The target is a DUF3805 domain-containing protein from Gammaproteobacteria, or possibly one domain of it.

Target sequence: MTTANHPLWTAHCPQDWVMETDEDSVLLYDPDNGVGTLEISCFCKEDGSTTAEELLDLAADTIASGARRMDVNLGGMDGLLFFYTEEGMAWKEWYLAAGSCIFFITYDCPEELEGAEDDELVEIIGSLKIK

Starting nanobody (the binder), numbered sequentially along the chain, as is the target: QVQLQESGGGLVQAGGSLRLSCAASGRISARYIVGWFRQAPGKEREFVAAILLFIGATNYADSVKGRFTISRDNAKNTVYLQMNSLKPEDTAVYYCAAKPRPRRSYEYAYWGQGTQVTVSS

Here is the predicted structure of the unmutated complex.
Amino acid sequence: MTTANHPLWTAHCPQDWVMETDEDSVLLYDPDNGVGTLEISCFCKEDGSTTAEELLDLAADTIASGARRMDVNLGGMDGLLFFYTEEGMAWKEWYLAAGSCIFFITYDCPEELEGAEDDELVEIIGSLKIK
Amino acid sequence: QVQLQESGGGLVQAGGSLRLSCAASGRISARYIVGWFRQAPGKEREFVAAILLFIGATNYADSVKGRFTISRDNAKNTVYLQMNSLKPEDTAVYYCAAKPRPRRSYEYAYWGQGTQVTVSS
């Protein structure tokens, strides 16, 4: 495991994974042996904690689409996880509350390879910490 | 249909301040993200800052964090970029843009015309 270091947050990720900045987010993936791409974005309020109601409102379109949904706690962060398939890709979306911040996280991989990197995803996301 | 219009650009000396405005005509959903981007001559457009309109949560590029502040006034349908401690490398055309939510399969769909910011030494 090595450290992915962002100005707002840190995470531990596998040694062979790389980190790339893409607009308001960060991409994590294994360029040689990986099957999918993890994207992490973080938005922070100046004051006040992020609430469960706010997460539901932000996820309203995904909820309305009928995506399979789970309540989760990863790295001490409560939130929502959604699963769906779109254009041959398997997608996961996380909406996680981290104090005054929200992590919006997505992962996609070819549908036939769904689950191949799940252990890595749980380790990376579970290690997220706001600085 | 949403149209975005930037204003507030101009010429300022290094160390100075400017405030940009992005006014939307029509109603943007509170779930939208509004972002500021900039493009200097001969360079690719780069991200500056973004705000989730609903909760006011923000995200900043490293190069501007601590110097720039993005904010919104939902009643006026306007997003602001307060730029302090300006440097010559901040010289660019600044654009505001909007997208429905922070998902990489969605792109910023609505773009303003841009406003010029010039920082002299």

All structures and outcomes here reflect a model's prediction of the interface, and none is a laboratory measurement.

A50V/F54N/I55M/R104Y is evaluated for its effect on binding, and the prediction is strongly unfavorable. In the starting design, the binder's CDR2 residues A50, F54 and I55 rest against the target's F43, D57 and K45/E54/I102, respectively. Its CDR3 residue R104 forms salt bridges with the target's E39 and D108. The variant has no reliable placement on the target, and the blame cannot be divided among the substitutions.

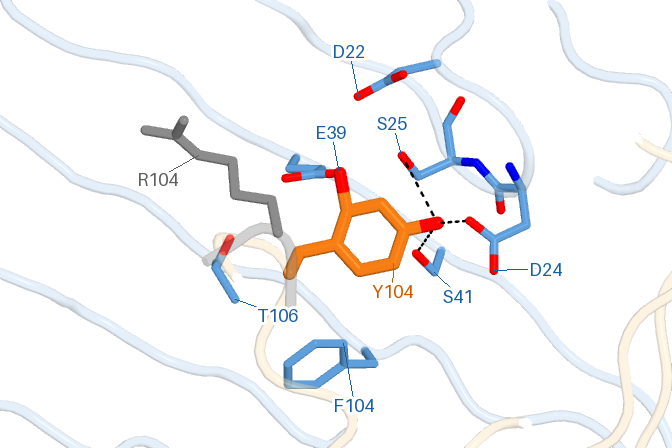
R104Y near the target's D24, E39, S41 and T106, with the old side chain in gray, the new one in orange and target residues in blue. Dashes in these pictures mark polar contacts in a single prediction; the discussion ignores those that don't recur across predictions.

I55F is predicted to render the binder far less potent than the starting design. The isoleucine sits among the target's K45, E54 and I102, and with phenylalanine there the complex is too uncertain to read. Both side chains are hydrophobic, so the difficulty may be fitting a larger, rigid ring into these surroundings.

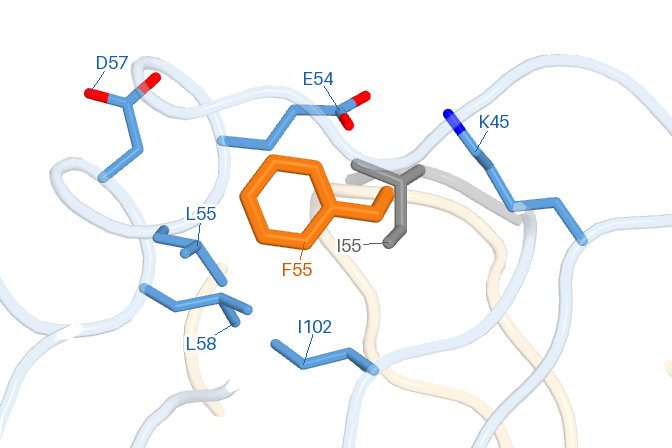
I55F with the target's K45, E54, D57, L58 and I102.

P102V, in CDR3, is likely a setback. The proline lies against the target's F104, whereas valine finds no lasting partner. The binder's neighboring R101 and R103 lose hydrogen bonds to the target's T62 and Y84, although its R104 gains a salt bridge to the target's E87. These changes suggest that the loop resettles when the proline is replaced.

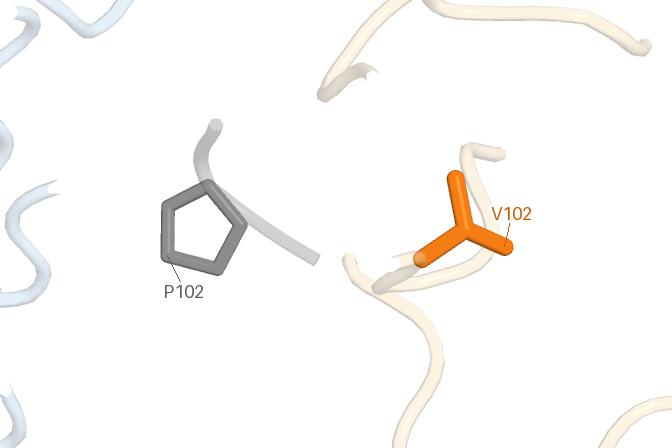
P102V with the old binder laid onto the new pose and no target residue close enough to draw.

Compared with the best design so far, still the starting one, G56S/P102N is predicted to be worse. The binder's G56 in CDR2 only brushes the target's C44, and serine makes no consistent contact. Asparagine at 102 leaves the target's F104 and just reaches its D61, while the binder's R103 loses its bonds to the target's Y84 and E93. As with valine, lost contact with the target's F104 may matter, but the serine could also contribute.

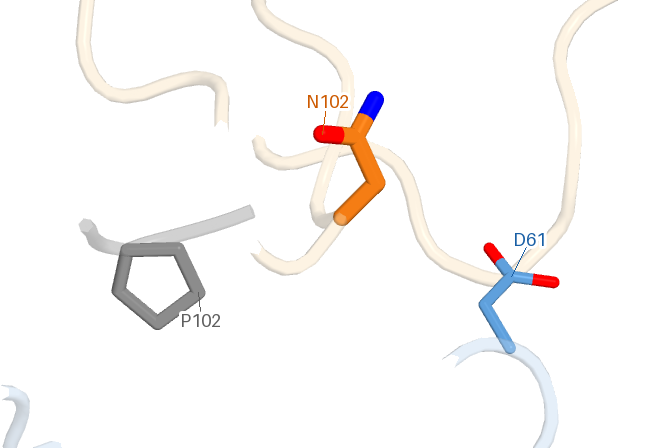
P102N and the target's D61, with the old binder laid onto the new pose.

For A50R/L52T/R101T/S105N, the computed call on binding is strongly unfavorable. The binder's A50 and L52 originally cover the target's F43, its R101 bonds with the target's T62 and E93, and its S105 touches the target's W91. The model cannot place the variant with any certainty. Putting charged and polar groups against an aromatic ring is a plausible cost, though no substitution is isolated.

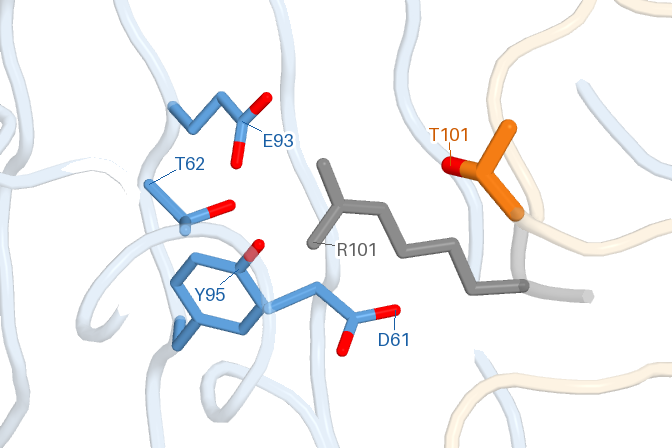
R101T with the target's D61, T62, E93 and Y95.

L52I/I55L/A57V/Y108N is expected to make the binder much less potent. The three CDR2 residues line the target's surface around F43, K45 and I102, and the binder's Y108 in CDR3 donates a hydrogen bond to the target's D24. No dependable complex emerges. The CDR2 substitutions all remain hydrophobic, so shape may matter here, but losing the tyrosine could equally be responsible.

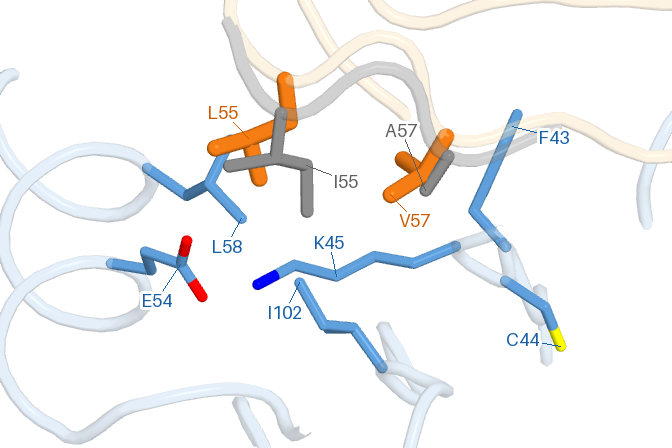
A57V and I55L with the target's F43, C44, K45, E54, L58 and I102.

I55L/R103P is likely a step backward. Leucine at 55 keeps contact with the target's E54 but misses its K45 and I102. Proline at 103 lies against the target's E93, Y95, F104 and T106, yet cannot reproduce the arginine's salt bridges to E86 and E93 or its hydrogen bond to Y84. The binder also shifts, drawing its L52 off the target's F43. The new packing apparently does not repay these losses.

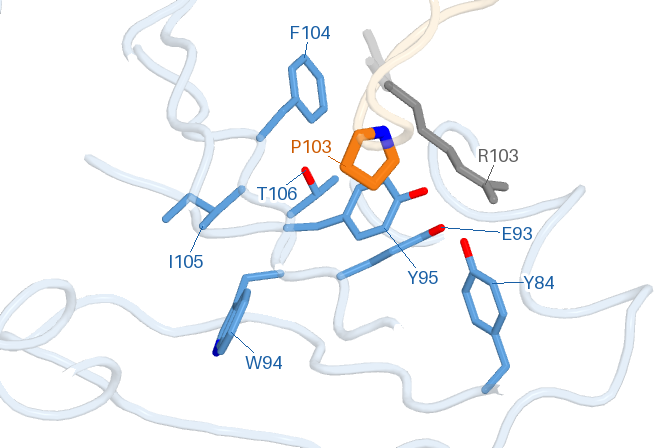
R103P with the target's Y84, E93, Y95, F104 and T106.

Set against the starting design, I55F/R104G comes out far worse in the prediction. It combines the ring at 55 with removal of the binder arginine that reaches the target's E39, W91 and D108, and no trustworthy pose results. Since I55F alone has the same effect, this variant says little about position 104.

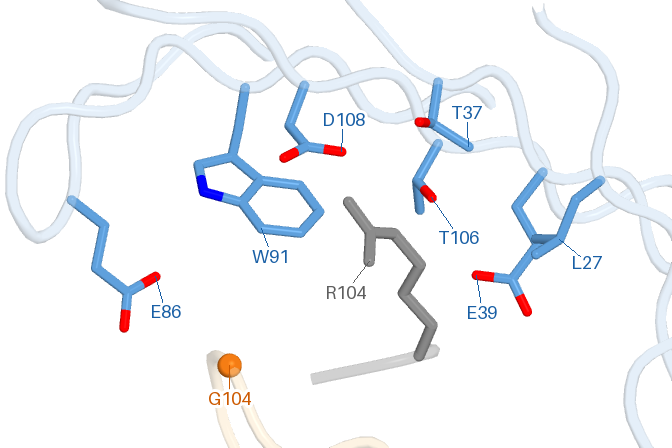
R104G near the target's E39, E86, W91 and D108, with the variant laid onto the earlier design's pose.

E107R, in CDR3, is assessed for its effect on binding, and the prediction is favorable. The glutamate has no regular partner, while arginine forms salt bridges with the target's D22 and E23. The binder's Y108 also gains a backbone hydrogen bond to the target's E23, though its R101 and R103 lose hydrogen bonds to the target's T62 and Y84. Turning a negative charge into a positive one beside this acidic patch probably explains the gain. E107R is carried forward as the best design so far.

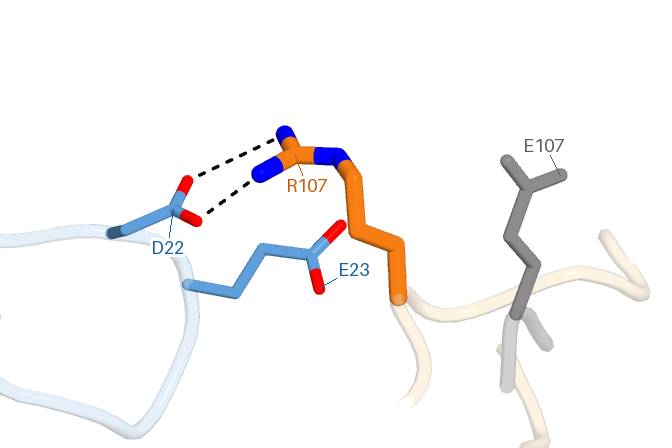
E107R with the target's D22 and E23.

I55F, now added to the E107R design, is predicted to leave the binder far less potent. The isoleucine's fit among the target's K45, E54 and I102 again gives way to an uncertain complex. The added charge pairing in CDR3 evidently does not offset the ring's effect in CDR2.

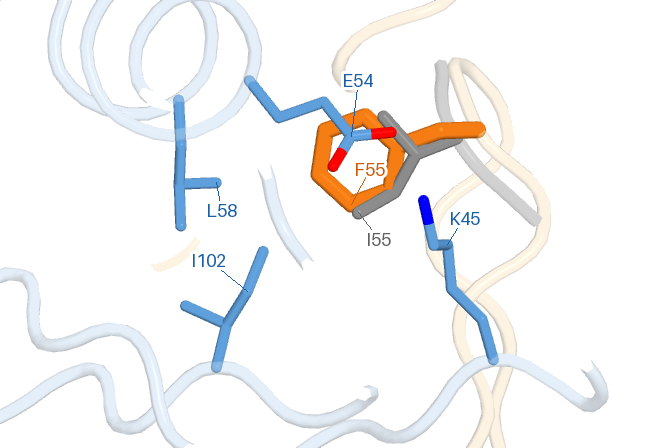
I55F with the target's K45, E54, L58 and I102.

F54L/I55F/A57G/R101L is likely a large improvement. The binder's F55 now nestles among the target's F43, K45, T50, E54, L58, C101 and I102, a much broader contact than isoleucine makes. Leucine at 54 lies against the target's D57 and L58, and glycine at 57 only grazes the F43 to K45 stretch that alanine rests on. Leucine at 101 keeps the arginine's contact with the target's F104 and adds its L58, a hydrophobic pair that suits a nonpolar side chain.

Because I55F fares so poorly alone, its value depends on at least one companion. Smaller neighbors at 54 and 57 may make room for the ring, but no variant separates their roles from that of R101L. All four substitutions are carried forward.

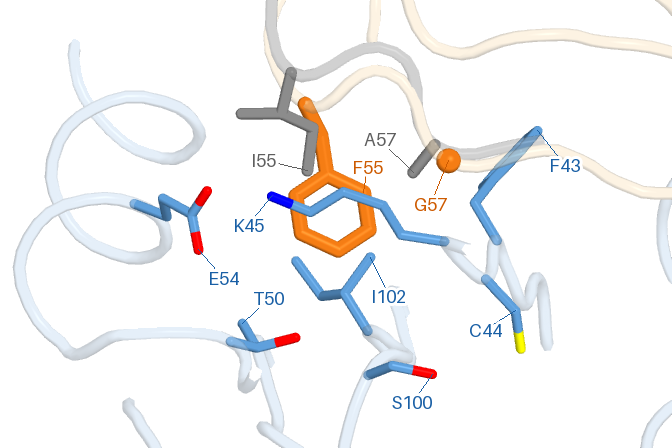
I55F and A57G with the target's F43, C44, K45, T50, E54 and I102.

Relative to this best design so far, P102T/S105D is predicted to be better. Threonine only skims the target's D61 and F104, and aspartate gives up the serine's faint contact with the target's W91, so their own contacts do not explain the gain. Elsewhere, the binder's R103 regains its hydrogen bond to the target's Y84 and settles against its W91, and the binder's framework K65 bonds to the backbone of the target's P7. The benefit may come through loop positioning, and proline at 102 is clearly replaceable in this setting. Both substitutions are kept.

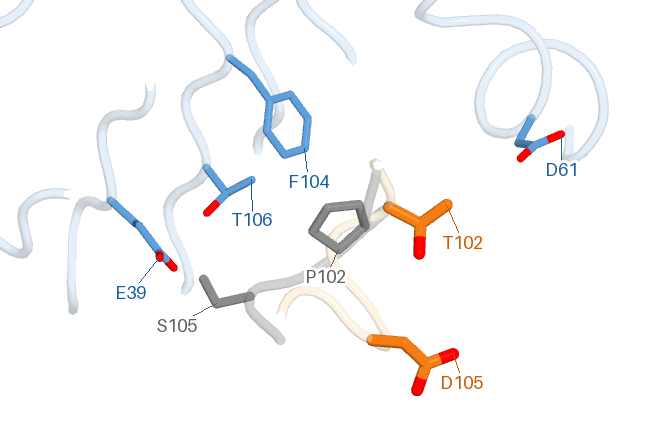
P102T and S105D with the target's E39, D61, F104 and T106.

R31P, in CDR1, receives a neutral call for predicted binding. The arginine lies along the target's L58 and A60 and forms a salt bridge with its D61, whereas proline makes only a glancing contact with L58. These interactions appear dispensable, but nothing is gained and R31 stays.

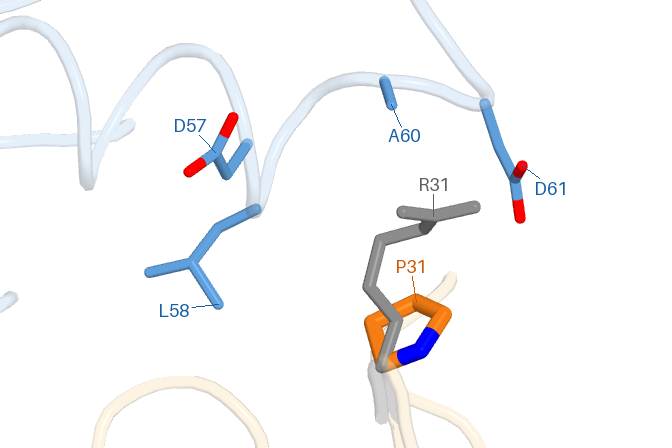
R31P with the target's D57, L58, A60 and D61.

R31G/R103Y/Y106L/R107P renders the binder far less potent in the model. Glycine at 31 hardly reaches the target, and all three new CDR3 residues lose contact. Gone are the bonds from the binder's R103 to the target's Y84 and E86, from Y106 to the target's S41, and from R107 to the target's D22 and E39. The binder's D105 also comes close to the target's like-charged E39. Since position 31 tolerates proline, the CDR3 losses are the likelier cause.

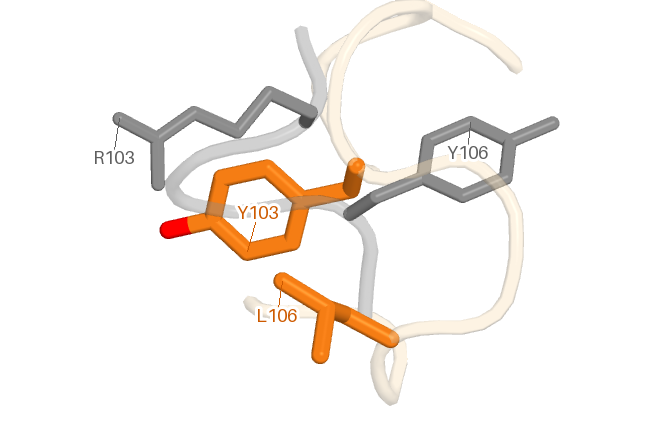
R103Y and Y106L with the old binder laid onto the new pose and no target residue close enough to draw.

R104V is likely a wash. The arginine's salt bridge to the target's E86 disappears, and valine makes no sustained contact. The binder's R103 also pairs with that glutamate, which may make the second arginine redundant. The substitution is not adopted.

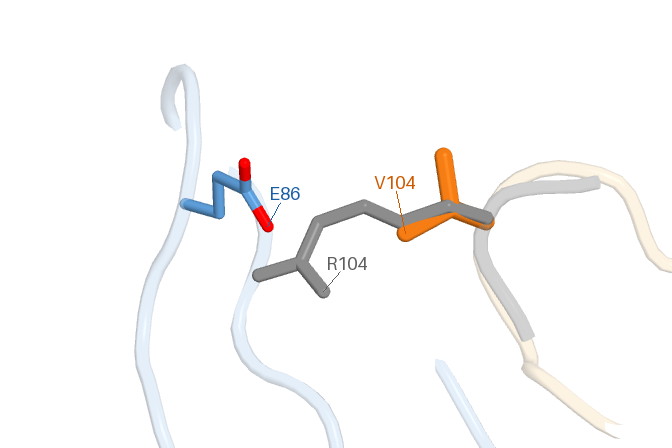
R104V with the target's E86.

Next to the best design so far, T58M in CDR2 is predicted to be about equivalent. Methionine keeps the backbone-to-backbone hydrogen bond with the target's C44, loses threonine's additional bond to that residue, and leans on the target's K45. The main chain probably does the important work here. T58 is retained.

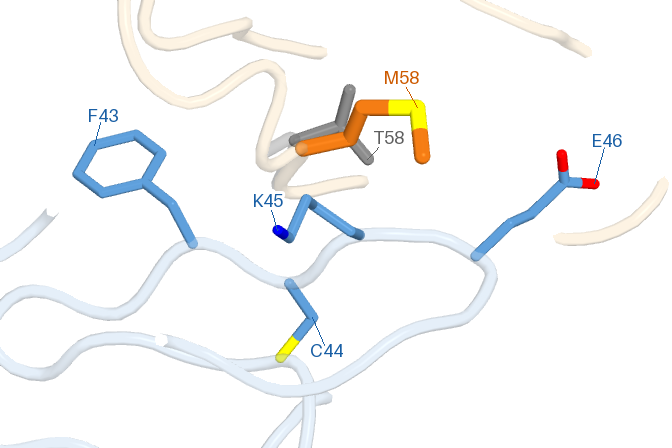
T58M with the target's F43, C44, K45 and E46.

F55W/G57T/R107F/Y108I is evaluated for binding, and the computed verdict is strongly unfavorable. It enlarges the binder's residues 55 and 57 beside the target's F43 and K45. It also removes R107's salt bridges to the target's D22 and E39 and Y108's hydrogen bond to the target's D24. The variant cannot be placed reliably, and crowding, lost polar bonds or both could be responsible.

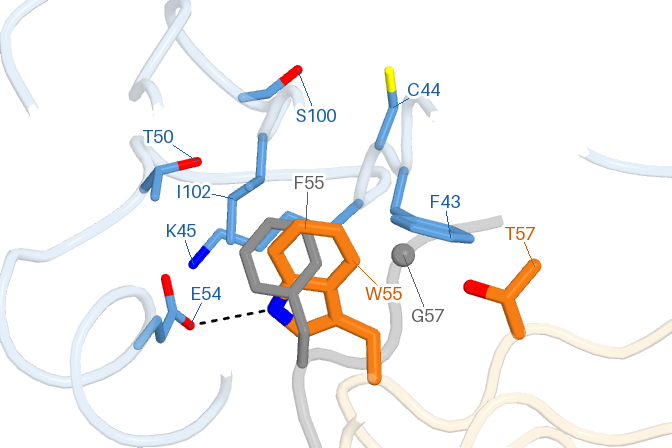
F55W and G57T with the target's F43, C44, K45, T50, E54 and I102.

The best design overall carries F54L/I55F/A57G/R101L/P102T/S105D/E107R. It is predicted to bind far better than the starting design, with a confidently modelled interface.

Final sequence: QVQLQESGGGLVQAGGSLRLSCAASGRISARYIVGWFRQAPGKEREFVAAILLLFGGTNYADSVKGRFTISRDNAKNTVYLQMNSLKPEDTAVYYCAAKPLTRRDYRYAYWGQGTQVTVSS

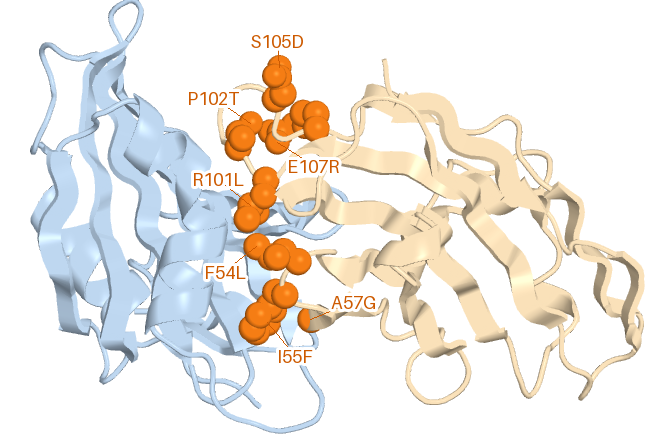
The whole final complex, with the target in pale blue, the binder in pale orange and side chains that differ from the start as orange spheres.

The predictions favor a binder that covers the target's F43, L58, I102 and F104 with well-fitted hydrophobic side chains. The binder's F55 is central, supported by I33 and leucines at 52, 54 and 101, with glycine at 57 beside it. Binder position 58 supplies backbone hydrogen bonding to the target's C44, and framework F37 and F47 rest against the target's E23.

For the target's acidic and polar surface, the predictions favor positive charges and hydrogen bond donors in CDR3. Arginine at 107, facing the target's D22 and a nearby glutamate, is the one gain shown by a single substitution. The binder's K99 and Y108 engage the target's D24, its R103 the target's Y84 and E86, and its Y106 the target's S41. T102 and D105 are favored as a pair, while binder positions 31, 58 and 104 each tolerate the single substitution tried there.

The predictions argue against phenylalanine at 55 without its accompanying substitutions, valine alone at 102 in the starting design, and stripping several arginines and tyrosines from CDR3. Larger residues at 57 and polar ones at 50 and 52 also warrant caution, although they appear only in variants with other changes.